The target is a Pseudomonas response regulator with a CheY-like receiver domain, and the sequence shown may cover just one domain. Its site is a helical face of mixed hydrophobic and acidic residues, bordered by loops.

Target sequence: MEQYVLVVEDEPVLLELAQEILELGEIKALGAPNADQAFKILQEHPDIGLVITDIKMPGKIDGFELAWLISECWPQIPVLVTSGHRAVRNDELPANARFMPKPWLISDFLDQAKEMLLMAKGYPWNRSDKTPGLHS

Starting minibinder, 66 residues: PLRPRLYSFRQKRELLPREGRERGFSPEYVAWRMSLINQVKALYRELRRAQGGGDDDDDDDAPAPR

Predicted complex (target, then binder):
């Protein structure tokens, strides 16, 4: 099954760069400028196998809260949380989330995405199945 | 296939530093963001050479493929 990575990034140039990096690594990518749009995309795209989000984003919901929402609604979808600010302790993240500090190397970014997509293989997502988070 | 590019590499450089300066980002963080643009450009150039070169130039002003 072919799976997408959803990148959540509020700066449009960085969002496009992250998508381009993923595609140069032969990983299909979708982009969202905020958590609200990310949630809408997750509802509409049953083939997302990884979400990559920045923690600190302007707005009501940051990437930390987004990771928890995903763990509740789509527990099979791993979340890669990135930050150039303070690290988040692993016990504050949901079980499906990992932390990657900025600045990161493109090679490390791609390796993490590929590894986490393999983790998601055990939970195929089908749009026709259900409400989010019930597939398994 | 590669996704359509919305910004040329020149546009990326112009837009990204402008946004970073206004937010009080550290010079190191701004430099890293700029280096990503250059690295991505280099990767596209490498990809085009591996495919036999030539059809889309990877220069800063090359039009988006779509």
């Amino acid at each position: 099954m072919e799976q997408y990575v959803l990148v959540v990034e509020d700066e449009p140039v960085l969002l496009e760069l992250a998508q381009e990096i993923l595609e140069l690594g032969e990983i299909k990518a979708l982009g969202a400028p905020n958590a609200d749009q990310a949630f809408k995309i997750l509802q509409e795209h049953p083939d997302i196998g990884l979400v990559i989000t920045d923690i600190k984003m302007p707005g009501k919901i940051d990437g930390f809260e987004l990771a928890w929402l995903i763990s509740e609604c789509w527990p099979q979808i791993p979340v890669l949380v990135t930050s150039g600010h303070r690290a988040v302790r692993n016990d504050e993240l949901p079980a499906n989330a990992r932390f990657m500090p900025k600045p990161w190397l493109i090679s490390d970014f791609l390796d993490q995405a590929k590894e986490m997509l393999l983790m998601a293989k055990g939970y195929p997502w089908n749009r026709s199945d259900k409400t989010p988070g019930l597939h398994s | 296939p590669l996704r359509p590019r919305l910004y040329s590499f020149r546009q990326k450089r112009e837009l990204l530093p402008r946004e970073g300066r206004e937010r009080g980002f550290s010079p190191e963080y701004v430099a890293w963001r700029m280096s990503l643009i250059n690295q991505v450009k280099a990767l596209y150039r490498e990809l085009r050479r591996a495919q036999g070169g030539g059809d889309d130039d990877d220069d800063d002003d090359a039009p988006a493929p779509r």

The binder meets this site with an N-terminal loop and two helices. Each mutant is made from the current lead, initially the starting design, and compared with it. All structures and outcomes here are computed, and none is measured in an experiment.

## Mutant 1: I37R+Y44Q

If I37R+Y44Q is made, would you expect a stronger or weaker binder?

Prediction: Much weaker. In the binder's second helix, Ile37 rests on target Leu17, and Tyr44 lies against target Glu20 and Leu24. With both replaced, the binder cannot be placed reliably. Polar side chains probably suit these leucines poorly, though neither edit is tested alone.

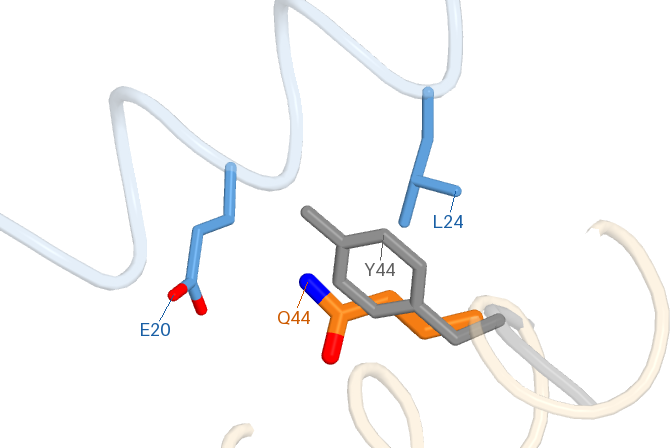
Y44Q beside target Glu20 and Leu24, with the old side chain gray, the new one orange and target residues blue. Only one of the repeated predictions is pictured each time, with dashes for its possible hydrogen bonds; the discussion ignores those that don't recur across predictions.

## Mutant 2: L6W+Q39L

Would L6W+Q39L make the binder better?

Prediction: Probably not; it looks far worse. Leu6, in the binder's N-terminal loop, touches target Glu16 and hydrogen-bonds to it through the backbone, while Gln39 in the second helix meets target Ile106. The mutant has no dependable modelled position, so its contacts cannot explain the drop.

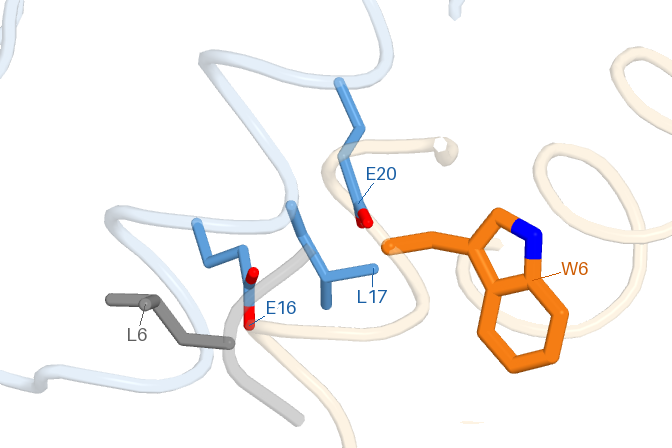
L6W laid onto the earlier design's pose, near target Glu16, Leu17 and Glu20.

## Mutant 3: R33Q

How would you rate R33Q: helps, hurts, or neutral?

Prediction: It helps greatly. Arg33, in the binder's second helix, forms a salt bridge with target Glu11 and touches target Leu14. Glutamine hydrogen-bonds to Glu11 instead, and binder Phe25 and Tyr29 now reach that glutamate too, Tyr29 with a hydrogen bond. The smaller side chain may let its neighbours close in. This mutant becomes the current lead.

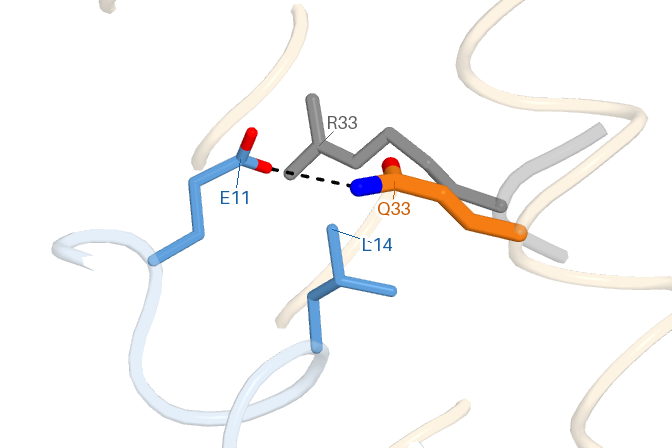
R33Q with target Glu11 and Leu14.

## Mutant 4: Y7F

Assuming the Y7F mutant were built, would it beat the current lead at binding the target?

Prediction: Probably not; they would be about even. At this binder loop position, either ring covers target Pro12 and Val13, and the backbone keeps its hydrogen bond to target Glu16. The hydroxyl appears dispensable, but the current lead retains Tyr7.

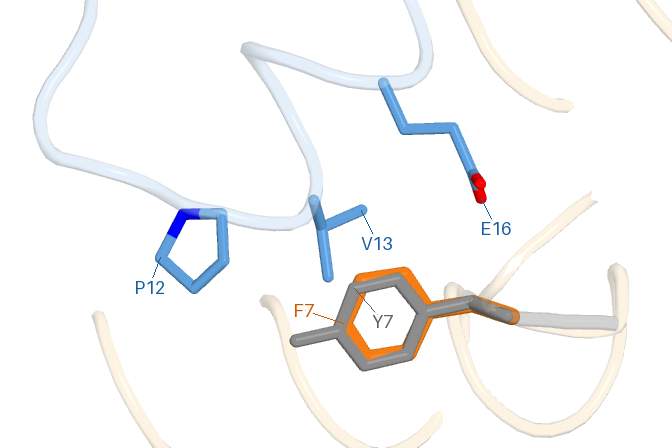
Y7F with target Pro12, Val13 and Glu16.

## Mutant 5: L43H

With L43H, would you expect stronger or weaker binding?

Prediction: Weaker. Leu43 in the binder's second helix sits against target Leu24. Histidine keeps that contact but, being more polar, is probably a poorer partner for a leucine. Farther away, binder Phe25 and Tyr29 lose hold of target Glu11.

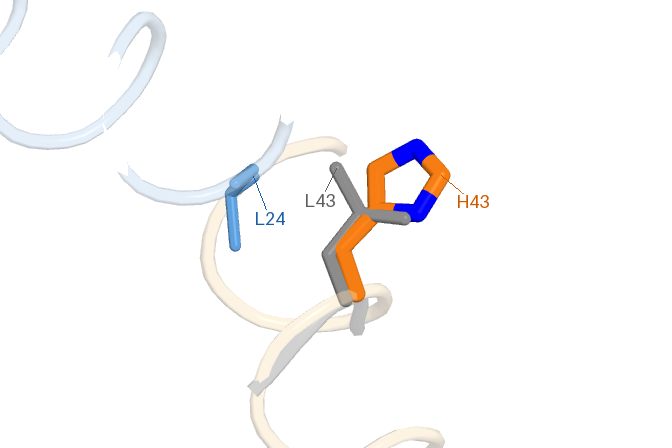
L43H beside target Leu24.

## Mutant 6: Q33Y

Would Q33Y improve the binder?

Prediction: Probably not; it looks worse. Binder Gln33 hydrogen-bonds to target Glu11, whereas tyrosine leans on target Leu14 and bonds to target Lys102. Glu11 also loses its contact with binder Phe25 and its hydrogen bond from binder Tyr29. Like arginine, tyrosine may be too large for this cluster.

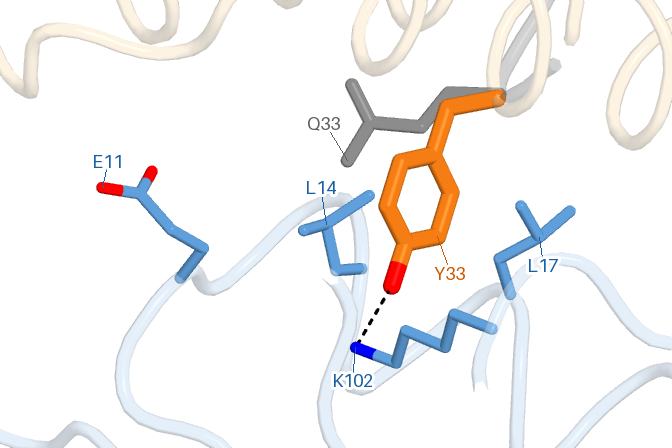
Q33Y among target Glu11, Leu14, Leu17 and Lys102.

## Mutant 7: E19W+W32M

Does E19W+W32M help, hurt, or make no difference?

Prediction: It hurts badly. In the binder's first helix, Trp19 removes a negative charge near target Glu11 and contacts both that residue and target Leu14. In the second helix, however, Trp32 spans target Lys102, Pro103 and Trp104 and hydrogen-bonds to the Trp104 backbone, while methionine reaches only Pro103. Losing that indole plausibly dominates, although the edits are not separated.

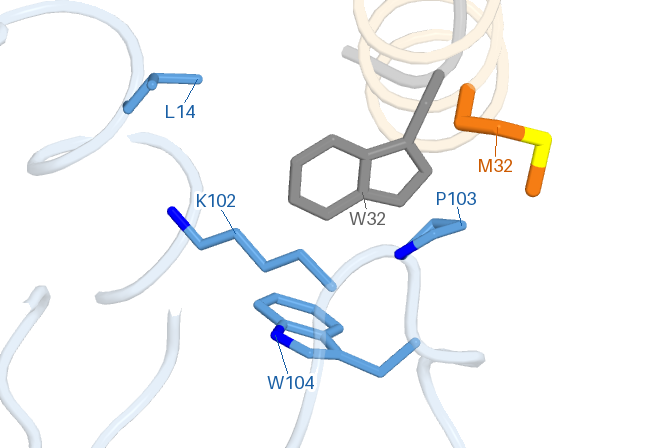
W32M with target Leu14, Lys102, Pro103 and Trp104.

## Mutant 8: Y7Q+F25Y

If built, would Y7Q+F25Y bind better than the current lead?

Prediction: Probably not; it would fall far short. Both edits lie in binder loops. Gln7 keeps the backbone bond to target Glu16 but gives up the ring's contacts with target Pro12 and Val13. Tyr25 touches target Glu11 as phenylalanine does, yet binder Tyr29 lets go of it. Either edit could be responsible.

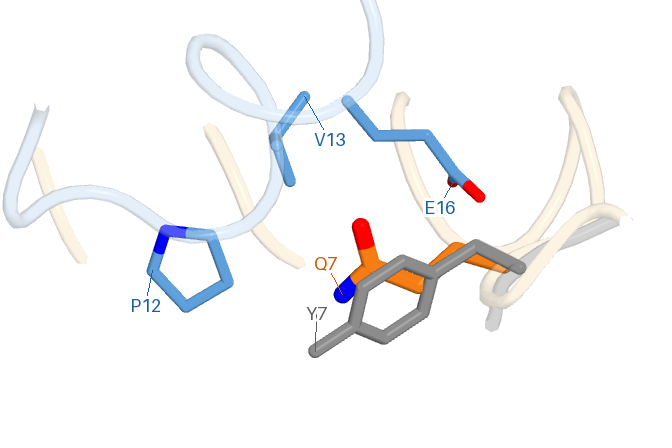
Y7Q near target Pro12, Val13 and Glu16.

## Mutant 9: K12L+E19R

Would you expect K12L+E19R to give a stronger or weaker binder?

Prediction: Much weaker. In the binder's first helix, Lys12 forms salt bridges with target Glu16 and Glu20, which leucine loses while staying against target Val13 and Leu17. Binder Arg19 turns a repulsion with target Glu11 into a salt bridge, and binder Arg23 joins in. Meanwhile, binder Tyr29 loses its bond to Glu11, and binder Tyr7 leaves target Pro12 and Val13. New charge pairs apparently do not guarantee a net gain.

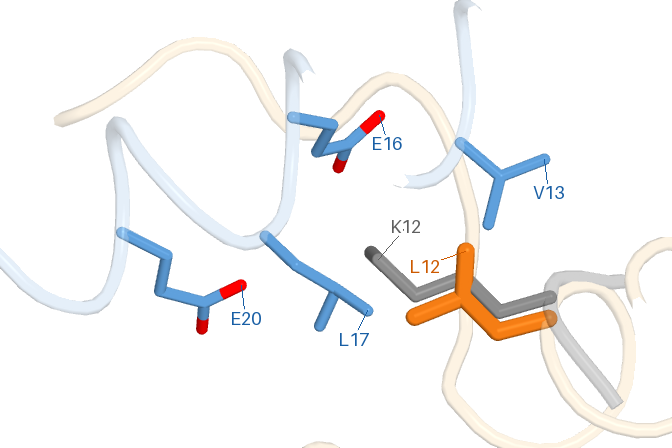
K12L with target Val13, Glu16, Leu17 and Glu20.

## Mutant 10: Y7F+K12R

Would Y7F+K12R make the binder better?

Prediction: Probably not; it looks worse. Binder Phe7 keeps the tyrosine's contacts, and Arg12 keeps the salt bridges to target Glu16 and Glu20, though it no longer nestles against Glu16. Binder Tyr29 also parts from target Glu11. Since Y7F alone is neutral, the bulkier arginine is the likelier cause.

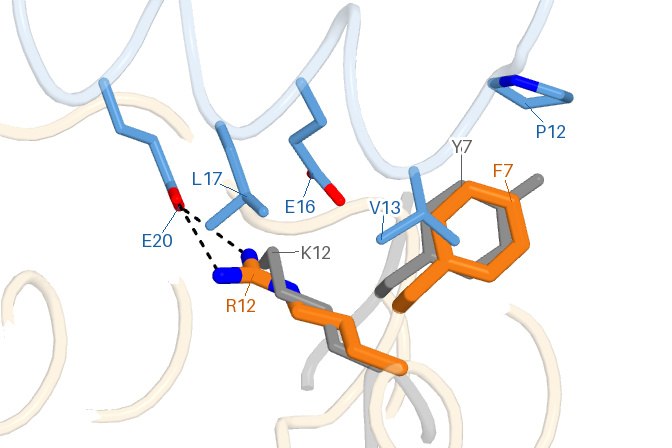
K12R and Y7F with target Pro12, Val13, Glu16, Leu17 and Glu20.

## Mutant 11: L36V

Is L36V helpful, harmful, or neutral?

Prediction: Harmful. Leu36, in the binder's second helix, fits against target Trp104 and Ile106. Valine only grazes these and target Leu17 and Ile21, which suggests it is too short to fill the hydrophobic hollow.

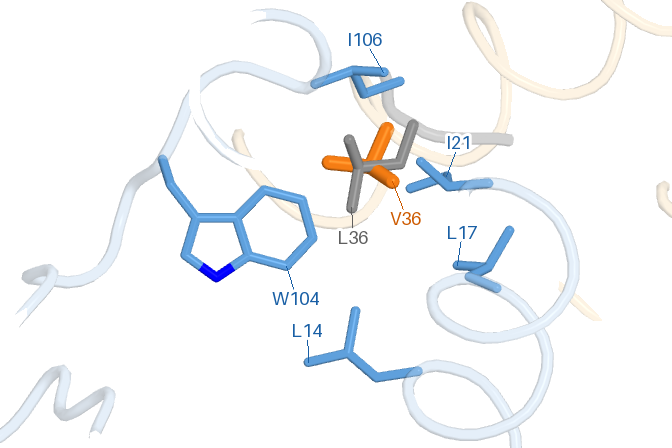
L36V among target Leu14, Leu17, Ile21, Trp104 and Ile106.

## Mutant 12: L36Y

Assuming L36Y were built, would it outdo the current lead?

Prediction: Probably not; it would trail far behind. Binder Tyr36 still touches target Trp104 and adds a hydrogen bond to its backbone, but loses leucine's contact with target Ile106. Binder Phe25 and Tyr29 also leave target Glu11. Together with valine, this suggests a space sized for leucine.

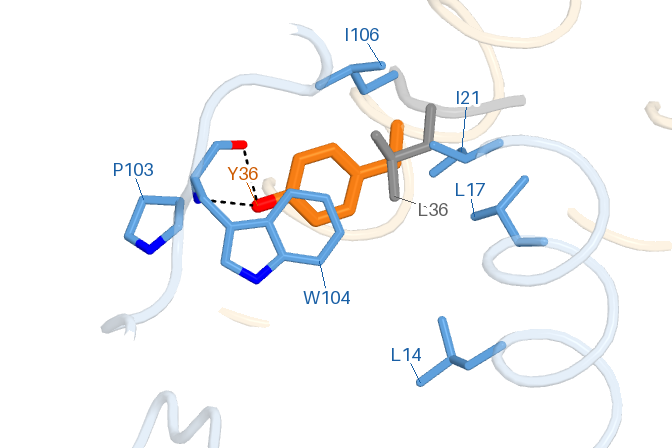
L36Y among target Leu17, Ile21, Pro103, Trp104 and Ile106.

## Mutant 13: R23Y+W32V

If R23Y+W32V is made, do you expect binding to strengthen or weaken?

Prediction: It weakens sharply. The edits remove the salt bridge from Arg23, in the binder's first helix, to target Asp10, along with the indole that lies across target Lys102 to Trp104. No trustworthy complex emerges. This again hints that binder Trp32 matters, but losing Arg23 may also contribute.

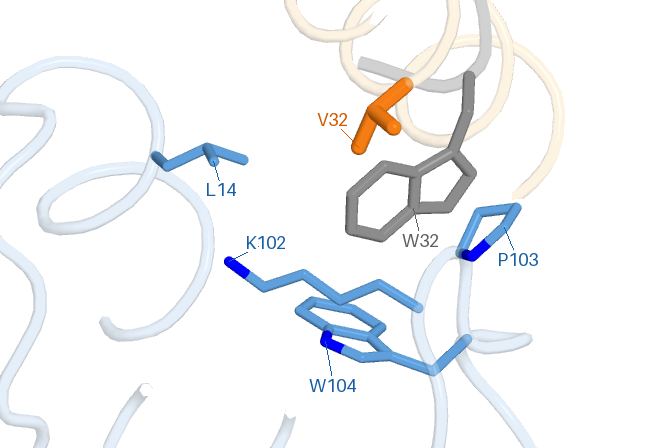
W32V with target Leu14, Lys102, Pro103 and Trp104.

## Mutant 14: L16Y

Would L16Y give a better binder?

Prediction: Probably not; it looks worse. Leu16 in the binder's first helix touches target Val13. Tyrosine does too, and adds a hydrogen bond to target Glu11, but binder Gln33 loses its own bond there, and binder Tyr7 and Leu15 come off Val13. The larger ring seems to displace its neighbours.

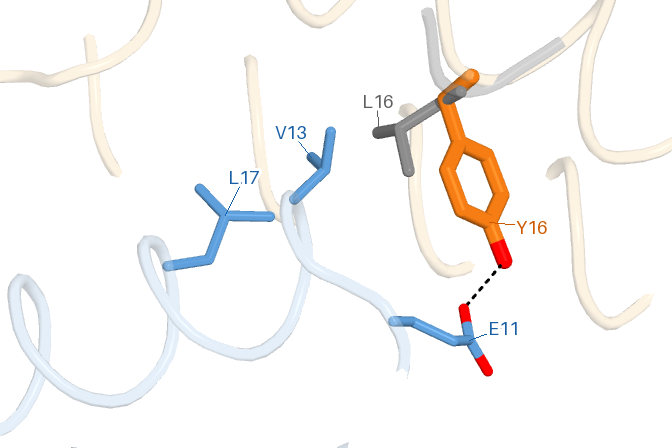
L16Y near target Glu11, Val13 and Leu17.

## Mutant 15: K12L

How would you rate K12L alone: helps, hurts, or neutral?

Prediction: Neutral. Binder Leu12 lies against target Val13 and Glu16 without lysine's salt bridges, and binder Tyr7 again slips off target Pro12 and Val13. New contacts, including binder Arg5 against target Glu20, may compensate. The drop with K12L+E19R therefore probably involves Arg19, alone or in combination. The current lead keeps Lys12.

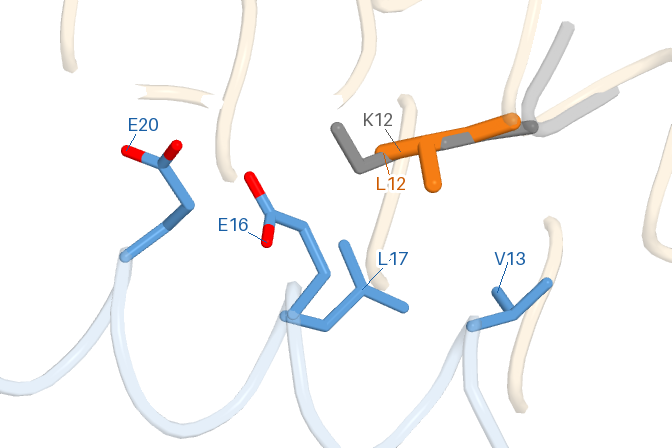
K12L beside target Val13, Glu16, Leu17 and Glu20.

## Mutant 16: L15I+E19Q

Assuming L15I+E19Q were built, would it beat the current lead at binding?

Prediction: Most likely, yes. In the binder's first helix, Ile15 touches target Val13 just as leucine does, while Gln19 replaces a like-charge encounter with target Glu11 by a hydrogen bond. Relief of that repulsion is an appealing explanation, though neither edit is isolated. This mutant becomes the current lead, with R33Q carried along.

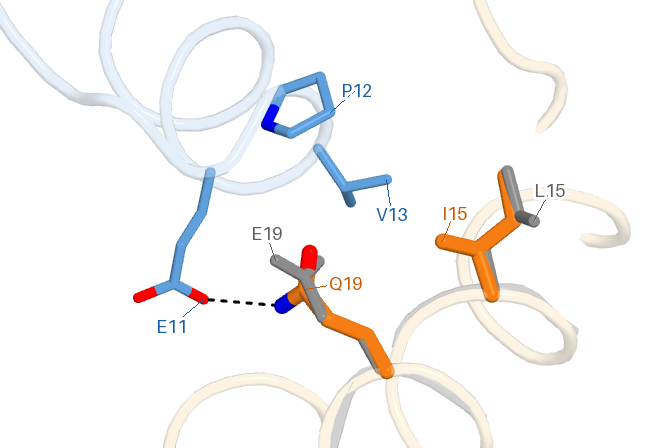
E19Q and L15I with target Glu11, Pro12 and Val13.

## Mutant 17: K12L+L47K

With K12L+L47K, would you expect a stronger or weaker binder?

Prediction: Much weaker. Binder Leu12 again forfeits the salt bridges to target Glu16 and Glu20, and binder Tyr7 leaves target Pro12 and Val13. In the binder's second helix, Leu47 only brushes target Leu24, and lysine skims that residue and target Glu26. Because K12L is neutral in the earlier lead, these contacts do not readily explain so large a drop.

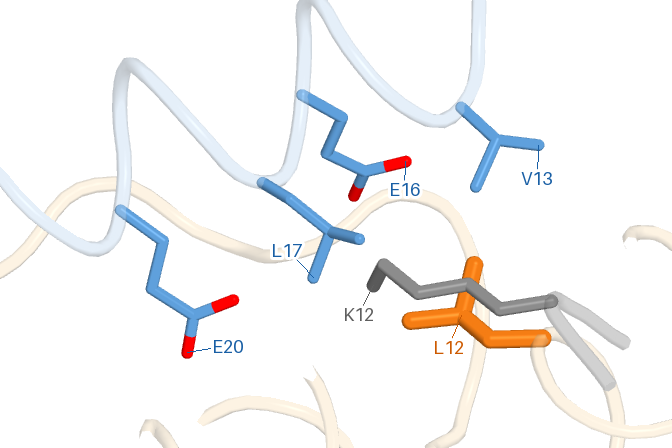
K12L near target Val13, Glu16, Leu17 and Glu20.

## What this target wants

The best design overall is mutant 16, which carries L15I+E19Q+R33Q. It is predicted to be far better than the start, with a confidently modelled interface.

Final sequence: PLRPRLYSFRQKREILPRQGRERGFSPEYVAWQMSLINQVKALYRELRRAQGGGDDDDDDDAPAPR

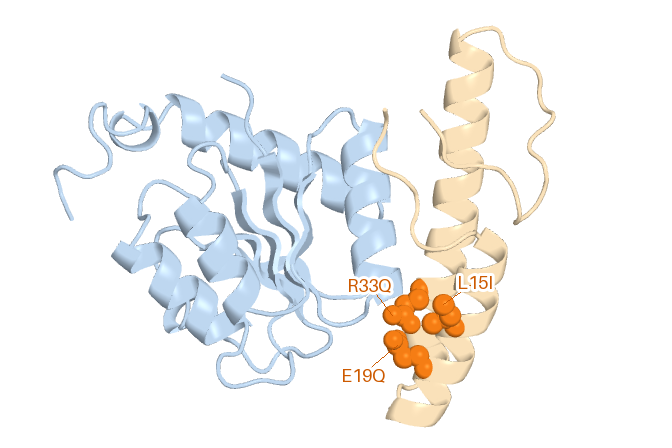
The final complex, with the target pale blue, the binder pale orange and the side chains changed by L15I+E19Q+R33Q as orange spheres.

The predictions favor neutral hydrogen-bond donors around target Glu11: binder Gln19, Gln33 and Tyr29, with Phe25 alongside. The clearest evidence is at binder position 33, where glutamine outperforms both arginine and tyrosine. Many poorer mutants lose the bond from Tyr29 to Glu11, even when the edit lies elsewhere.

Along the binder's second helix, they favor well-fitted hydrophobic side chains: leucine at 36 against target Trp104 and Ile106, and leucine at 43 against target Leu24. Binder Trp32, Ile37 and Tyr44 also look worth keeping, though that evidence comes from paired edits. Near target Val13, the binder does well with tyrosine or phenylalanine at 7, isoleucine at 15 and leucine at 16. Lysine is the safest choice at binder position 12, although leucine is tolerated in one setting.

The predictions argue against polar replacements facing the target's leucines, shrinking or enlarging binder Leu36, and crowding target Glu11 with bulky side chains, even ones that offer a new hydrogen bond or salt bridge.